The target, a muconolactone isomerase domain-containing protein from Chloroflexota: MLYLVITTPLPGKPSEAQSDRQELWKWAAPLMDRGIIRDRYMYAKVGRGRMALFDVSSNEELHGYLSQWLEFVPAEMQVIPLMDSQAMMDYLASPTT

The starting design, a 75-residue minibinder: SLSPEEREIIIIVLVIQIRLIIEKAGGVEKLSPEERRLIRLIIRQLKKLGFSDEEIKEYMEQFGIPPDPFFEEDH

Computed backbone of the complex, before any changes:
Amino acid sequence: MLYLVITTPLPGKPSEAQSDRQELWKWAAPLMDRGIIRDRYMYAKVGRGRMALFDVSSNEELHGYLSQWLEFVPAEMQVIPLMDSQAMMDYLASPTT
Amino acid sequence: SLSPEEREIIIIVLVIQIRLIIEKAGGVEKLSPEERRLIRLIIRQLKKLGFSDEEIKEYMEQFGIPPDPFFEEDH
């Protein structure tokens, strides 16, 4: 199951210093190696938001990872379920209204 | 009407969907005609929602998608 997670940093002090981001990246590295985090992007349009594409087996698994993320960088999070590759191909094969 | 934040989320989601189609195919050069049609449909939906060609291309480039193959075939 694919989820786009968009984070918006909470307002406040520079607790988002380089060391906090470094610890987040260290935490994320094994998840990227396992294919759980497929991509990470800077959300640069407003503020210092970040995005990550998660590939997980359940909502509970995702919640566990996001809870760990929040311990590194406090943020508001938007979770958007994405259509997987097979569902996208099935959508292509169906008639549209 | 959509807020500026809602509008931005929509284009991000749809551009990510384009990237996922390309990744499954193994690259732009390996897209089937059906996959190309879906990508063009997504771009058309963005235009109907009021996004300009420049806005769409900007987001595609931000996500590592070359836009020209999908805009030059329009005639």
């Amino acid at each position: 199951m694919l989820y786009l997670v968009i984070t918006t940093p909470l307002p406040g002090k520079p607790s988002e210093a380089q060391s906090d981001r470094q610890e987040l990246w260290k935490w994320a590295a094994p998840l990227m190696d396992r294919g759980i985090i497929r991509d990470r992007y800077m959300y640069a349009k407003v503020g210092r938001g970040r995005m990550a594409l998660f590939d997980v087996s359940s909502n509970e698994e995702l919640h566990g990872y996001l809870s760990q993320w929040l311990e590194f960088v406090p943020a508001e999070m938007q979770v958007i379920p994405l259509m997987d590759s097979q569902a996208m191909m099935d959508y292509l094969a169906s008639p549209t209204t | 009407s959509l807020s500026p934040e809602e509008r931005e989320i929509i284009i991000i989601v749809l551009v990510i969907q384009i990237r996922l189609i390309i990744e499954k195919a193994g690259g732009v050069e390996k897209l089937s005609p059906e996959e190309r049609r879906l990508i063009r449909l997504i771009i058309r939906q963005l235009k109907k929602l009021g996004f300009s060609d420049e806005e769409i291309k900007e987001y595609m480039e931000q996500f590592g998608i070359p836009p020209d193959p999908f805009f030059e075939e329009d005639h």

The site combined hydrophobic strand residues of the target (Leu2, Ile6, Met51, Ile80) with helical ones (Tyr41, Met88, Met89, Leu92). The binder's first helix supplied most contacts, its second met target Met88, Met89 and Leu92, and its third placed Phe63 against target Tyr41 and Met51.

All structures and outcomes here were computed, and none was tested by experiment. Each mutant was made from the reference, the best binder up to that point, and only an improvement was carried forward.

## Mutant 1: positions 8, 23 and 59

A mutant with alanine in place of both Glu8 and Glu23 and leucine in place of Tyr59 was set against the starting design, and its predicted binding was inferior. It could not be placed reliably on the target. Binder Glu23 had formed a salt bridge with target Arg38, whereas Glu8 had only grazed target Lys45 and Tyr59 had lacked a steady partner. The missing bridge was a plausible cause, though not an isolated one.

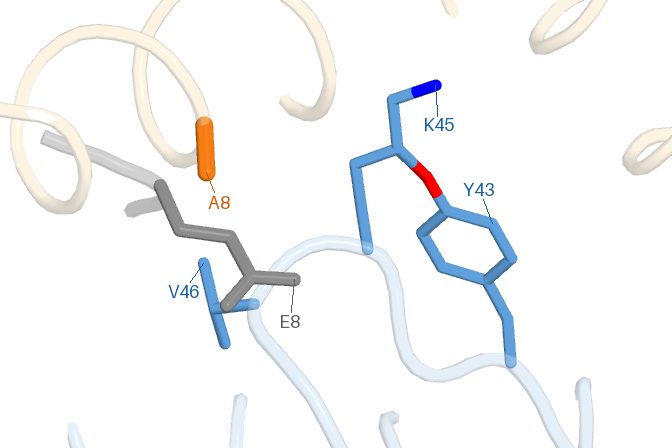
Alanine (orange) in place of binder Glu8 (gray), with target Tyr43, Lys45 and Val46 in blue. Only one of the repeated predictions is pictured each time, with dashes for its possible hydrogen bonds; the text follows the consensus of the predictions, so the two can differ.

## Mutant 2: positions 19, 21 and 72

Proline in place of Arg19, valine in place of Ile21 and serine in place of Glu72 left the design an about equally good binder in the prediction. Proline, though it usually strains a helix, lay against target Tyr41 as the arginine had. The other two positions made no lasting contact, and new packing from the second helix onto target Ser85 and Leu92 brought no clear benefit.

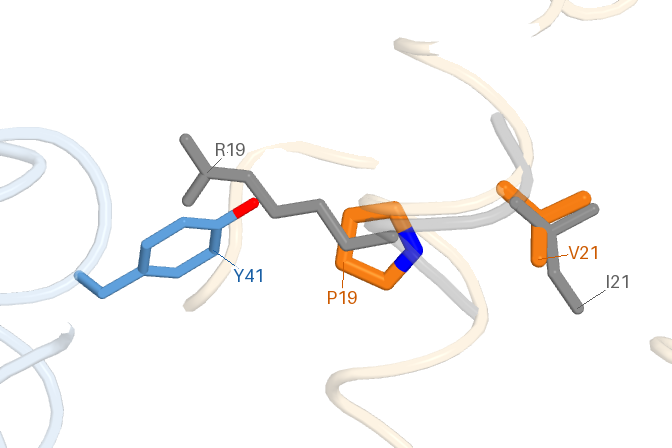
Proline in place of Arg19 and valine in place of Ile21, with target Tyr41 and the old binder laid onto the new pose.

## Mutant 3: positions 12 and 23

As a variant of the reference, the design with tyrosine in place of both Ile12 and Glu23 was predicted to be a weaker binder. No dependable bound structure emerged. A bulky ring may have fitted poorly where Ile12 had met target Met51, and tyrosine could not replace the charge that had paired with target Arg38.

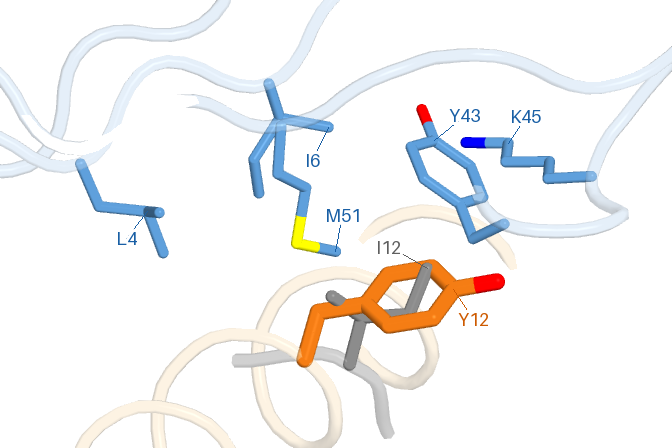
Tyrosine in place of Ile12, with target Leu4, Ile6, Tyr43, Lys45 and Met51.

## Mutant 4: positions 8, 21 and 35

Aspartate in place of Glu8, leucine in place of Ile21 and arginine in place of Glu35 gave modelled binding indistinguishable from the reference's. Binder Asp8 settled against target Tyr43, and the unchanged Tyr59 reached target Lys45. Leu21 only brushed target Ser85, while Arg35 met target Met89 more loosely than the glutamate had. These modest shifts may have offset one another.

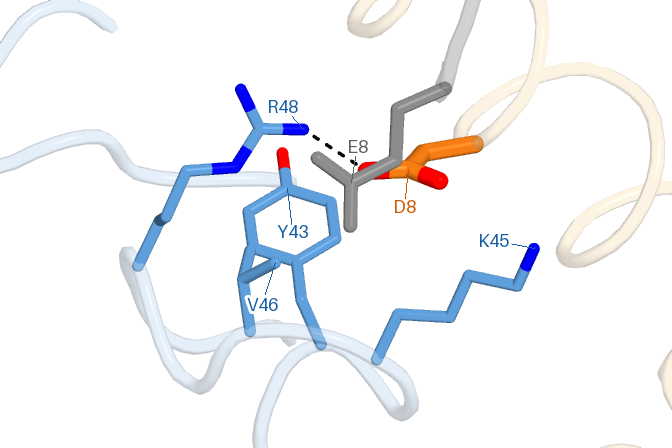
Aspartate in place of Glu8, with target Tyr43, Lys45, Val46 and Arg48.

## Mutant 5: positions 9 and 75

Threonine in place of Ile9 and asparagine in place of His75 left predicted binding about the same. Position 9, in the first helix, traded packing on target Ile6 for glancing contact with target Gln78 and Ile80, suggesting that the isoleucine was dispensable. Binder Gln17 gained a hydrogen bond to the backbone of target Met83, and the terminal residue remained unengaged.

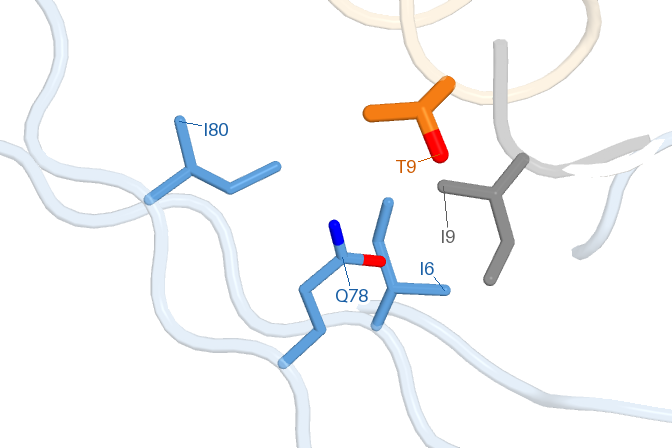
Threonine in place of Ile9, with target Ile6, Gln78 and Ile80.

## Mutant 6: positions 14 and 35

With tryptophan in place of Leu14 and aspartate in place of Glu35, the design was predicted to be a far stronger binder and became the reference. Leu14, in the first helix, had made no steady contact, but the broad indole reached target Met83, Met88, Tyr91 and Leu92. Covering this hydrophobic patch probably drove the gain, since position 35 lost its contact with target Met89, although neither mutation was tried alone. Binder Glu5 also gained a salt bridge with target Arg48, and Gln17 met target Leu82.

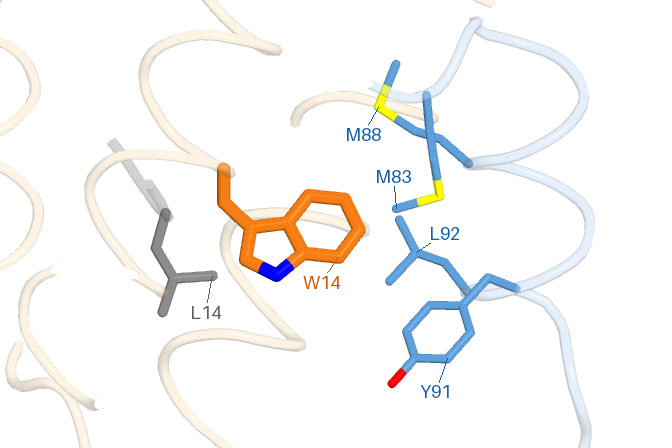
Tryptophan in place of Leu14, with target Met83, Met88, Tyr91 and Leu92.

## Mutant 7: positions 19 and 38

The mutant with glutamine in place of Arg19 and glutamate in place of Leu38 was compared with the new reference, and its computed binding was far inferior. Its placement was uncertain. Leu38, in the second helix, had rested on target Ser85, Met88 and Met89, where burying a carboxylate would be costly. That seemed the likelier cause, as position 19, beside target Tyr41, had tolerated even proline.

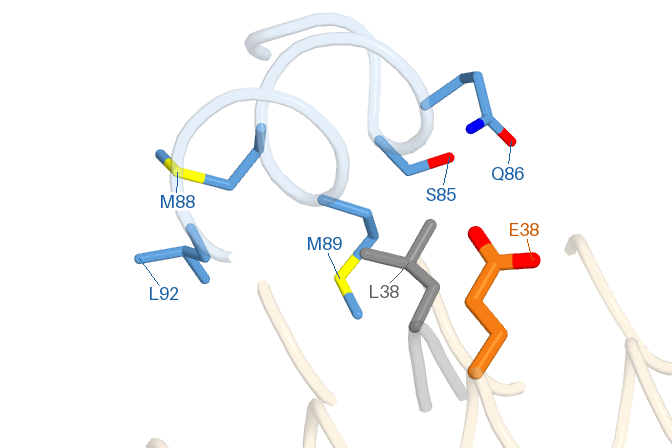
Glutamate in place of Leu38, with target Ser85, Met88, Met89 and Leu92.

## Mutant 8: positions 16 and 19

Valine in place of Ile16 and serine in place of Arg19 yielded a binder predicted to be about as good as the reference. The shorter Val16 kept target Met51 but exchanged target Leu4 for Tyr41. Ser19 stayed against target Tyr41 and hydrogen-bonded to it and to target Arg40. Such bonds may add little when they merely replace bonds to water.

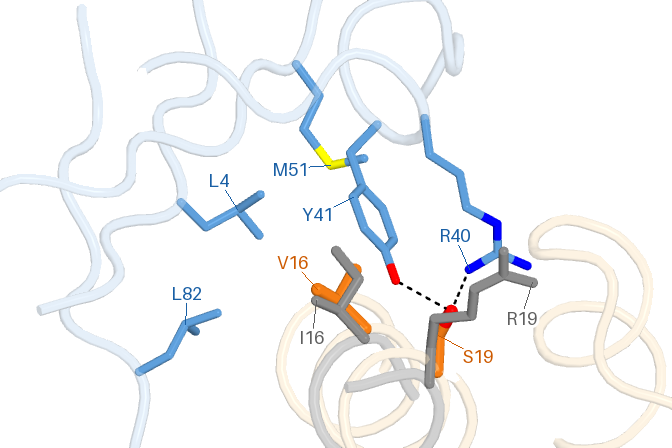
Valine in place of Ile16 and serine in place of Arg19, with target Leu4, Arg40, Tyr41 and Met51.

## Mutant 9: positions 9 and 45

The variant with threonine in place of Ile9 and phenylalanine in place of Gln45 was a stronger binder in the prediction, and both mutations were kept. On the second helix, Gln45 had reached only target Leu92, whereas the ring also covered target Tyr91 and Thr97. Thr9 gave up target Ile6 for a hydrogen bond to target Arg48. Threonine had brought no evident gain in mutant 5, so the aromatic packing probably mattered more.

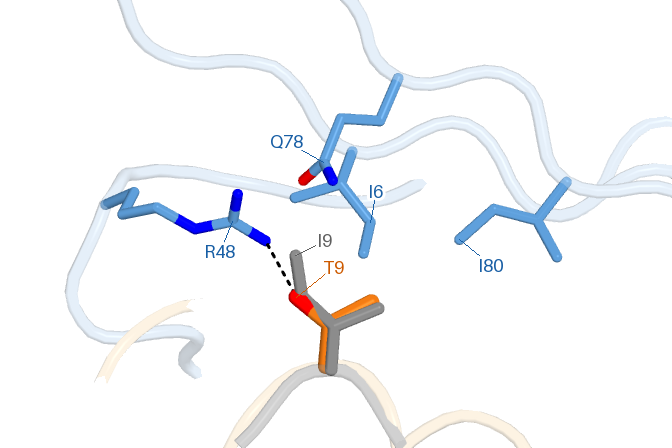
Threonine in place of Ile9, with target Ile6, Arg48, Gln78 and Ile80.

## Mutant 10: positions 37, 48 and 73

Set against the reference, a mutant with leucine in place of Arg37, arginine in place of Lys48 and aspartate in place of Glu73 was indistinguishable in predicted binding. Binder position 48 kept its hydrogen bond to the backbone of target Thr97, position 37 lost a faint touch on target Met89, and position 73 stayed free. Binder Thr9 lost its hydrogen bond, which was either minor or offset by new packing on target Leu53 and Leu92.

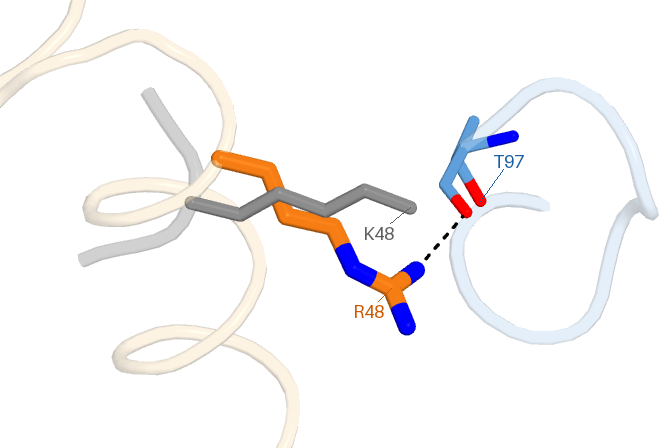
Arginine in place of binder Lys48, with target Thr97.

## Mutant 11: positions 21, 59 and 64

Valine in place of Ile21, histidine in place of Tyr59 and glutamate in place of Gly64 made a stronger predicted binder, which became the reference. Glu64 formed a salt bridge with target Arg40 from a previously unengaged loop position, and neighbouring binder Phe63 gained target Tyr43. These contacts offered the simplest explanation, because Val21 met target Met88 more lightly than isoleucine had and His59 found no steady partner.

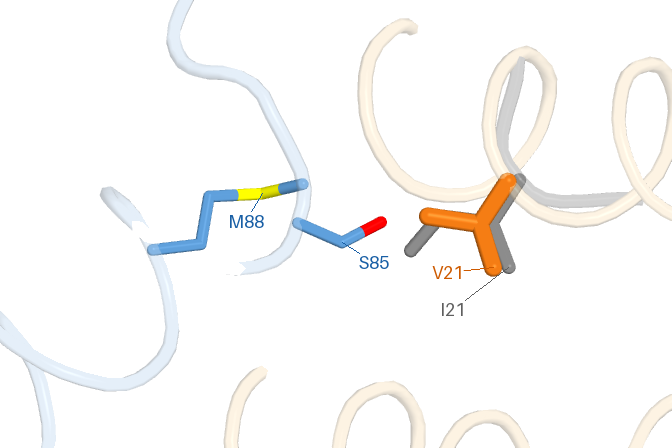
Valine in place of Ile21, with target Ser85 and Met88.

## Mutant 12: positions 23 and 35

Carrying valine in place of Glu23 and glycine in place of Asp35, the design was modelled as a weaker binder. Glu23 had paired with target Arg38 and Arg40 and hydrogen-bonded to target Tyr41, none of which valine could do. Gly35 gave up only a slight contact with target Ser85, though it may also have loosened its helix. As in mutants 1 and 3, the setback pointed to the loss of Glu23.

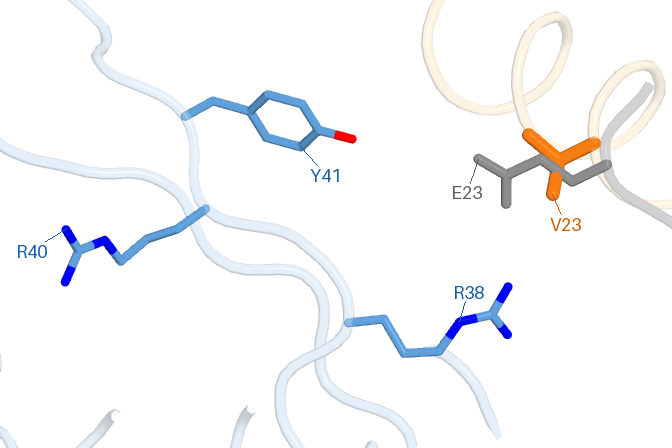
Valine in place of Glu23, with target Arg38, Arg40 and Tyr41.

## Mutant 13: positions 21 and 63

When the mutant with lysine in place of Val21 and isoleucine in place of Phe63 was weighed against the reference, its predicted binding was far inferior. Phe63 had lain against target Tyr41 and Tyr43, but isoleucine scarcely reached the former and lost the latter. Lys21 hydrogen-bonded to target Ser85, yet put a charge where valine had skirted target Met88. Lost aromatic packing, that charge, or both could have been responsible.

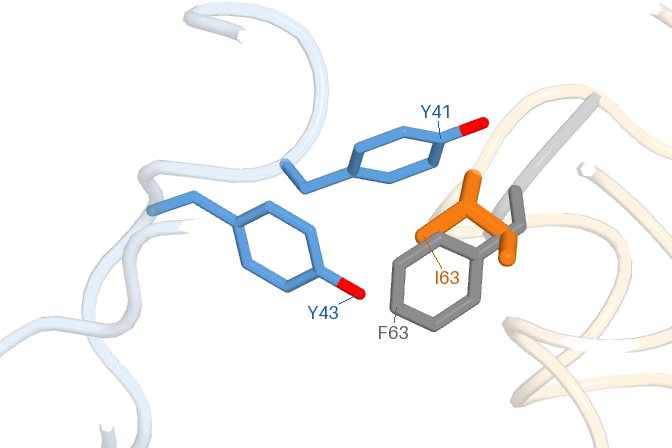
Isoleucine in place of Phe63, with target Tyr41 and Tyr43.

## Mutant 14: positions 5 and 45

Aspartate in place of Glu5 and tryptophan in place of Phe45 left a binder expected to be about equally good. The larger ring covered the same target residues, Tyr91, Leu92 and Thr97, suggesting that phenylalanine was already big enough. Position 5 had no stable contact before or after, and binder Phe63 slipped off target Tyr41 without an evident net cost.

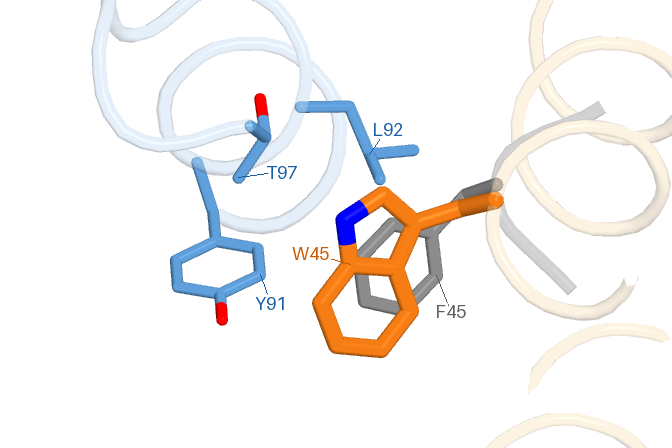
Tryptophan in place of Phe45, with target Tyr91, Leu92 and Thr97.

## Mutant 15: positions 16, 42 and 64

As a variant of the reference, the design with methionine in place of Ile16, glutamine in place of Ile42 and asparagine in place of Glu64 was a far weaker predicted binder. Its bound arrangement was unresolved, leaving only the old contacts as clues. Ile16 had sat on target Leu4 and Tyr41, and Ile42 had skimmed target Met88 and Leu92. Disturbed packing at either could have compounded the loss of the charge facing target Arg40.

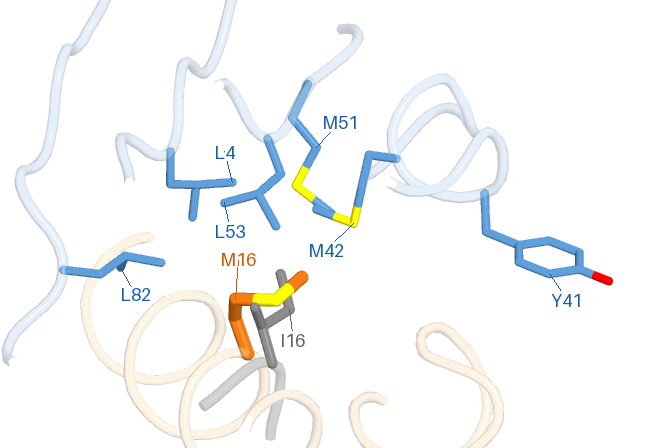
Methionine in place of Ile16, with target Leu4, Tyr41, Met51 and Leu53.

## Mutant 16: positions 14, 19 and 64

Tyrosine in place of Trp14, aspartate in place of Arg19 and tyrosine in place of Glu64 gave computed binding far inferior to the reference's. Tyr14 retained target Met88 but lost Tyr91 and Leu92, and Tyr64 had no steady partner. Asp19 turned a like-charge approach to target Arg40 into a salt bridge and hydrogen-bonded to target Tyr41, while binder Glu23 lost its own bond to that tyrosine. The new pairing apparently could not make up for the smaller ring and the missing loop glutamate.

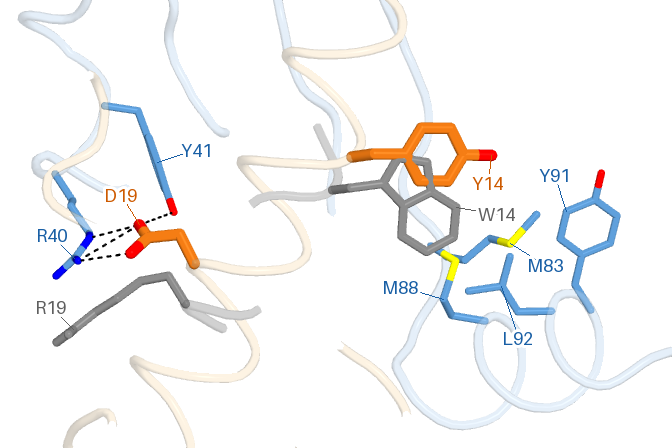
Tyrosine in place of Trp14 and aspartate in place of Arg19, with target Arg40, Tyr41, Met88, Tyr91 and Leu92.

## Mutant 17: positions 12, 17 and 35

Tyrosine in place of both Ile12 and Gln17, with glutamine in place of Asp35, left the design a far weaker binder in the prediction. The tyrosines' own contacts did not explain this: both kept their predecessors' partners, and Tyr12 added target Tyr43. Position 35 lost only a marginal contact. Elsewhere, binder Glu23, Leu38 and Phe45 lost target Arg40, Ser85 and Thr97, respectively, so the added bulk may have shifted the binder.

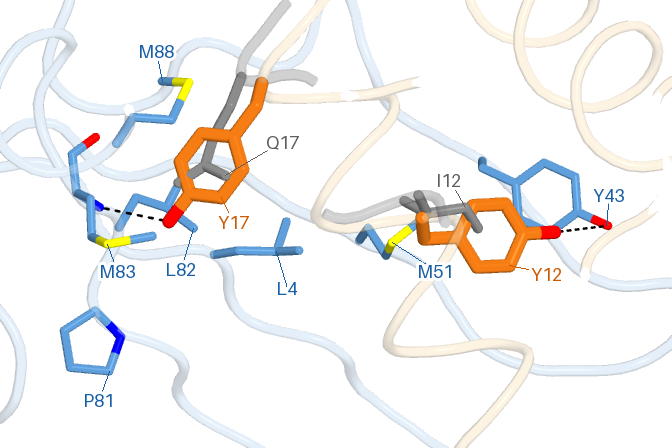
Tyrosine in place of both Gln17 and Ile12, with target Tyr43, Met51, Leu82, Met83 and Met88.

## The best design and what the target favored

The best design was mutant 11: SLSPEERETIIIVWVIQIRLVIEKAGGVEKLSPEDRRLIRLIIRFLKKLGFSDEEIKEHMEQFEIPPDPFFEEDH

It differed from the start by Thr9, Trp14, Val21, Asp35, Phe45, His59 and Glu64, and was predicted to bind far better, with a confidently modelled interface.

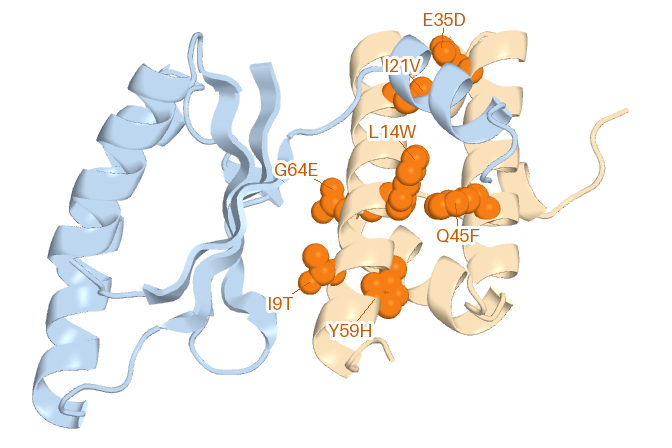
The final complex, with the target pale blue, the binder pale orange and side chains that differ from the start as orange spheres.

The predictions favored broad hydrophobic cover of the target helix bearing Met88, Met89, Tyr91 and Leu92: tryptophan at binder position 14, leucine at 38, and phenylalanine or tryptophan at 45. Over the target's strands, the best binder kept aliphatic side chains at 12, 13, 16 and 20, with Gln17 bonding to the backbone of target Met83. The predictions also favored glutamates at binder positions 23 and 64, facing the positive patch of target Arg38 and Arg40, and phenylalanine at 63 against target Tyr41 and Tyr43.

Because mutations always came in groups, these preferences remained inferences. On that footing, the changes to avoid in the binder were a smaller ring at 14, loss of the ring at 63, removal of either glutamate, tyrosine at 12 or 17, and charge at 38 or possibly 21, beside the target's methionines.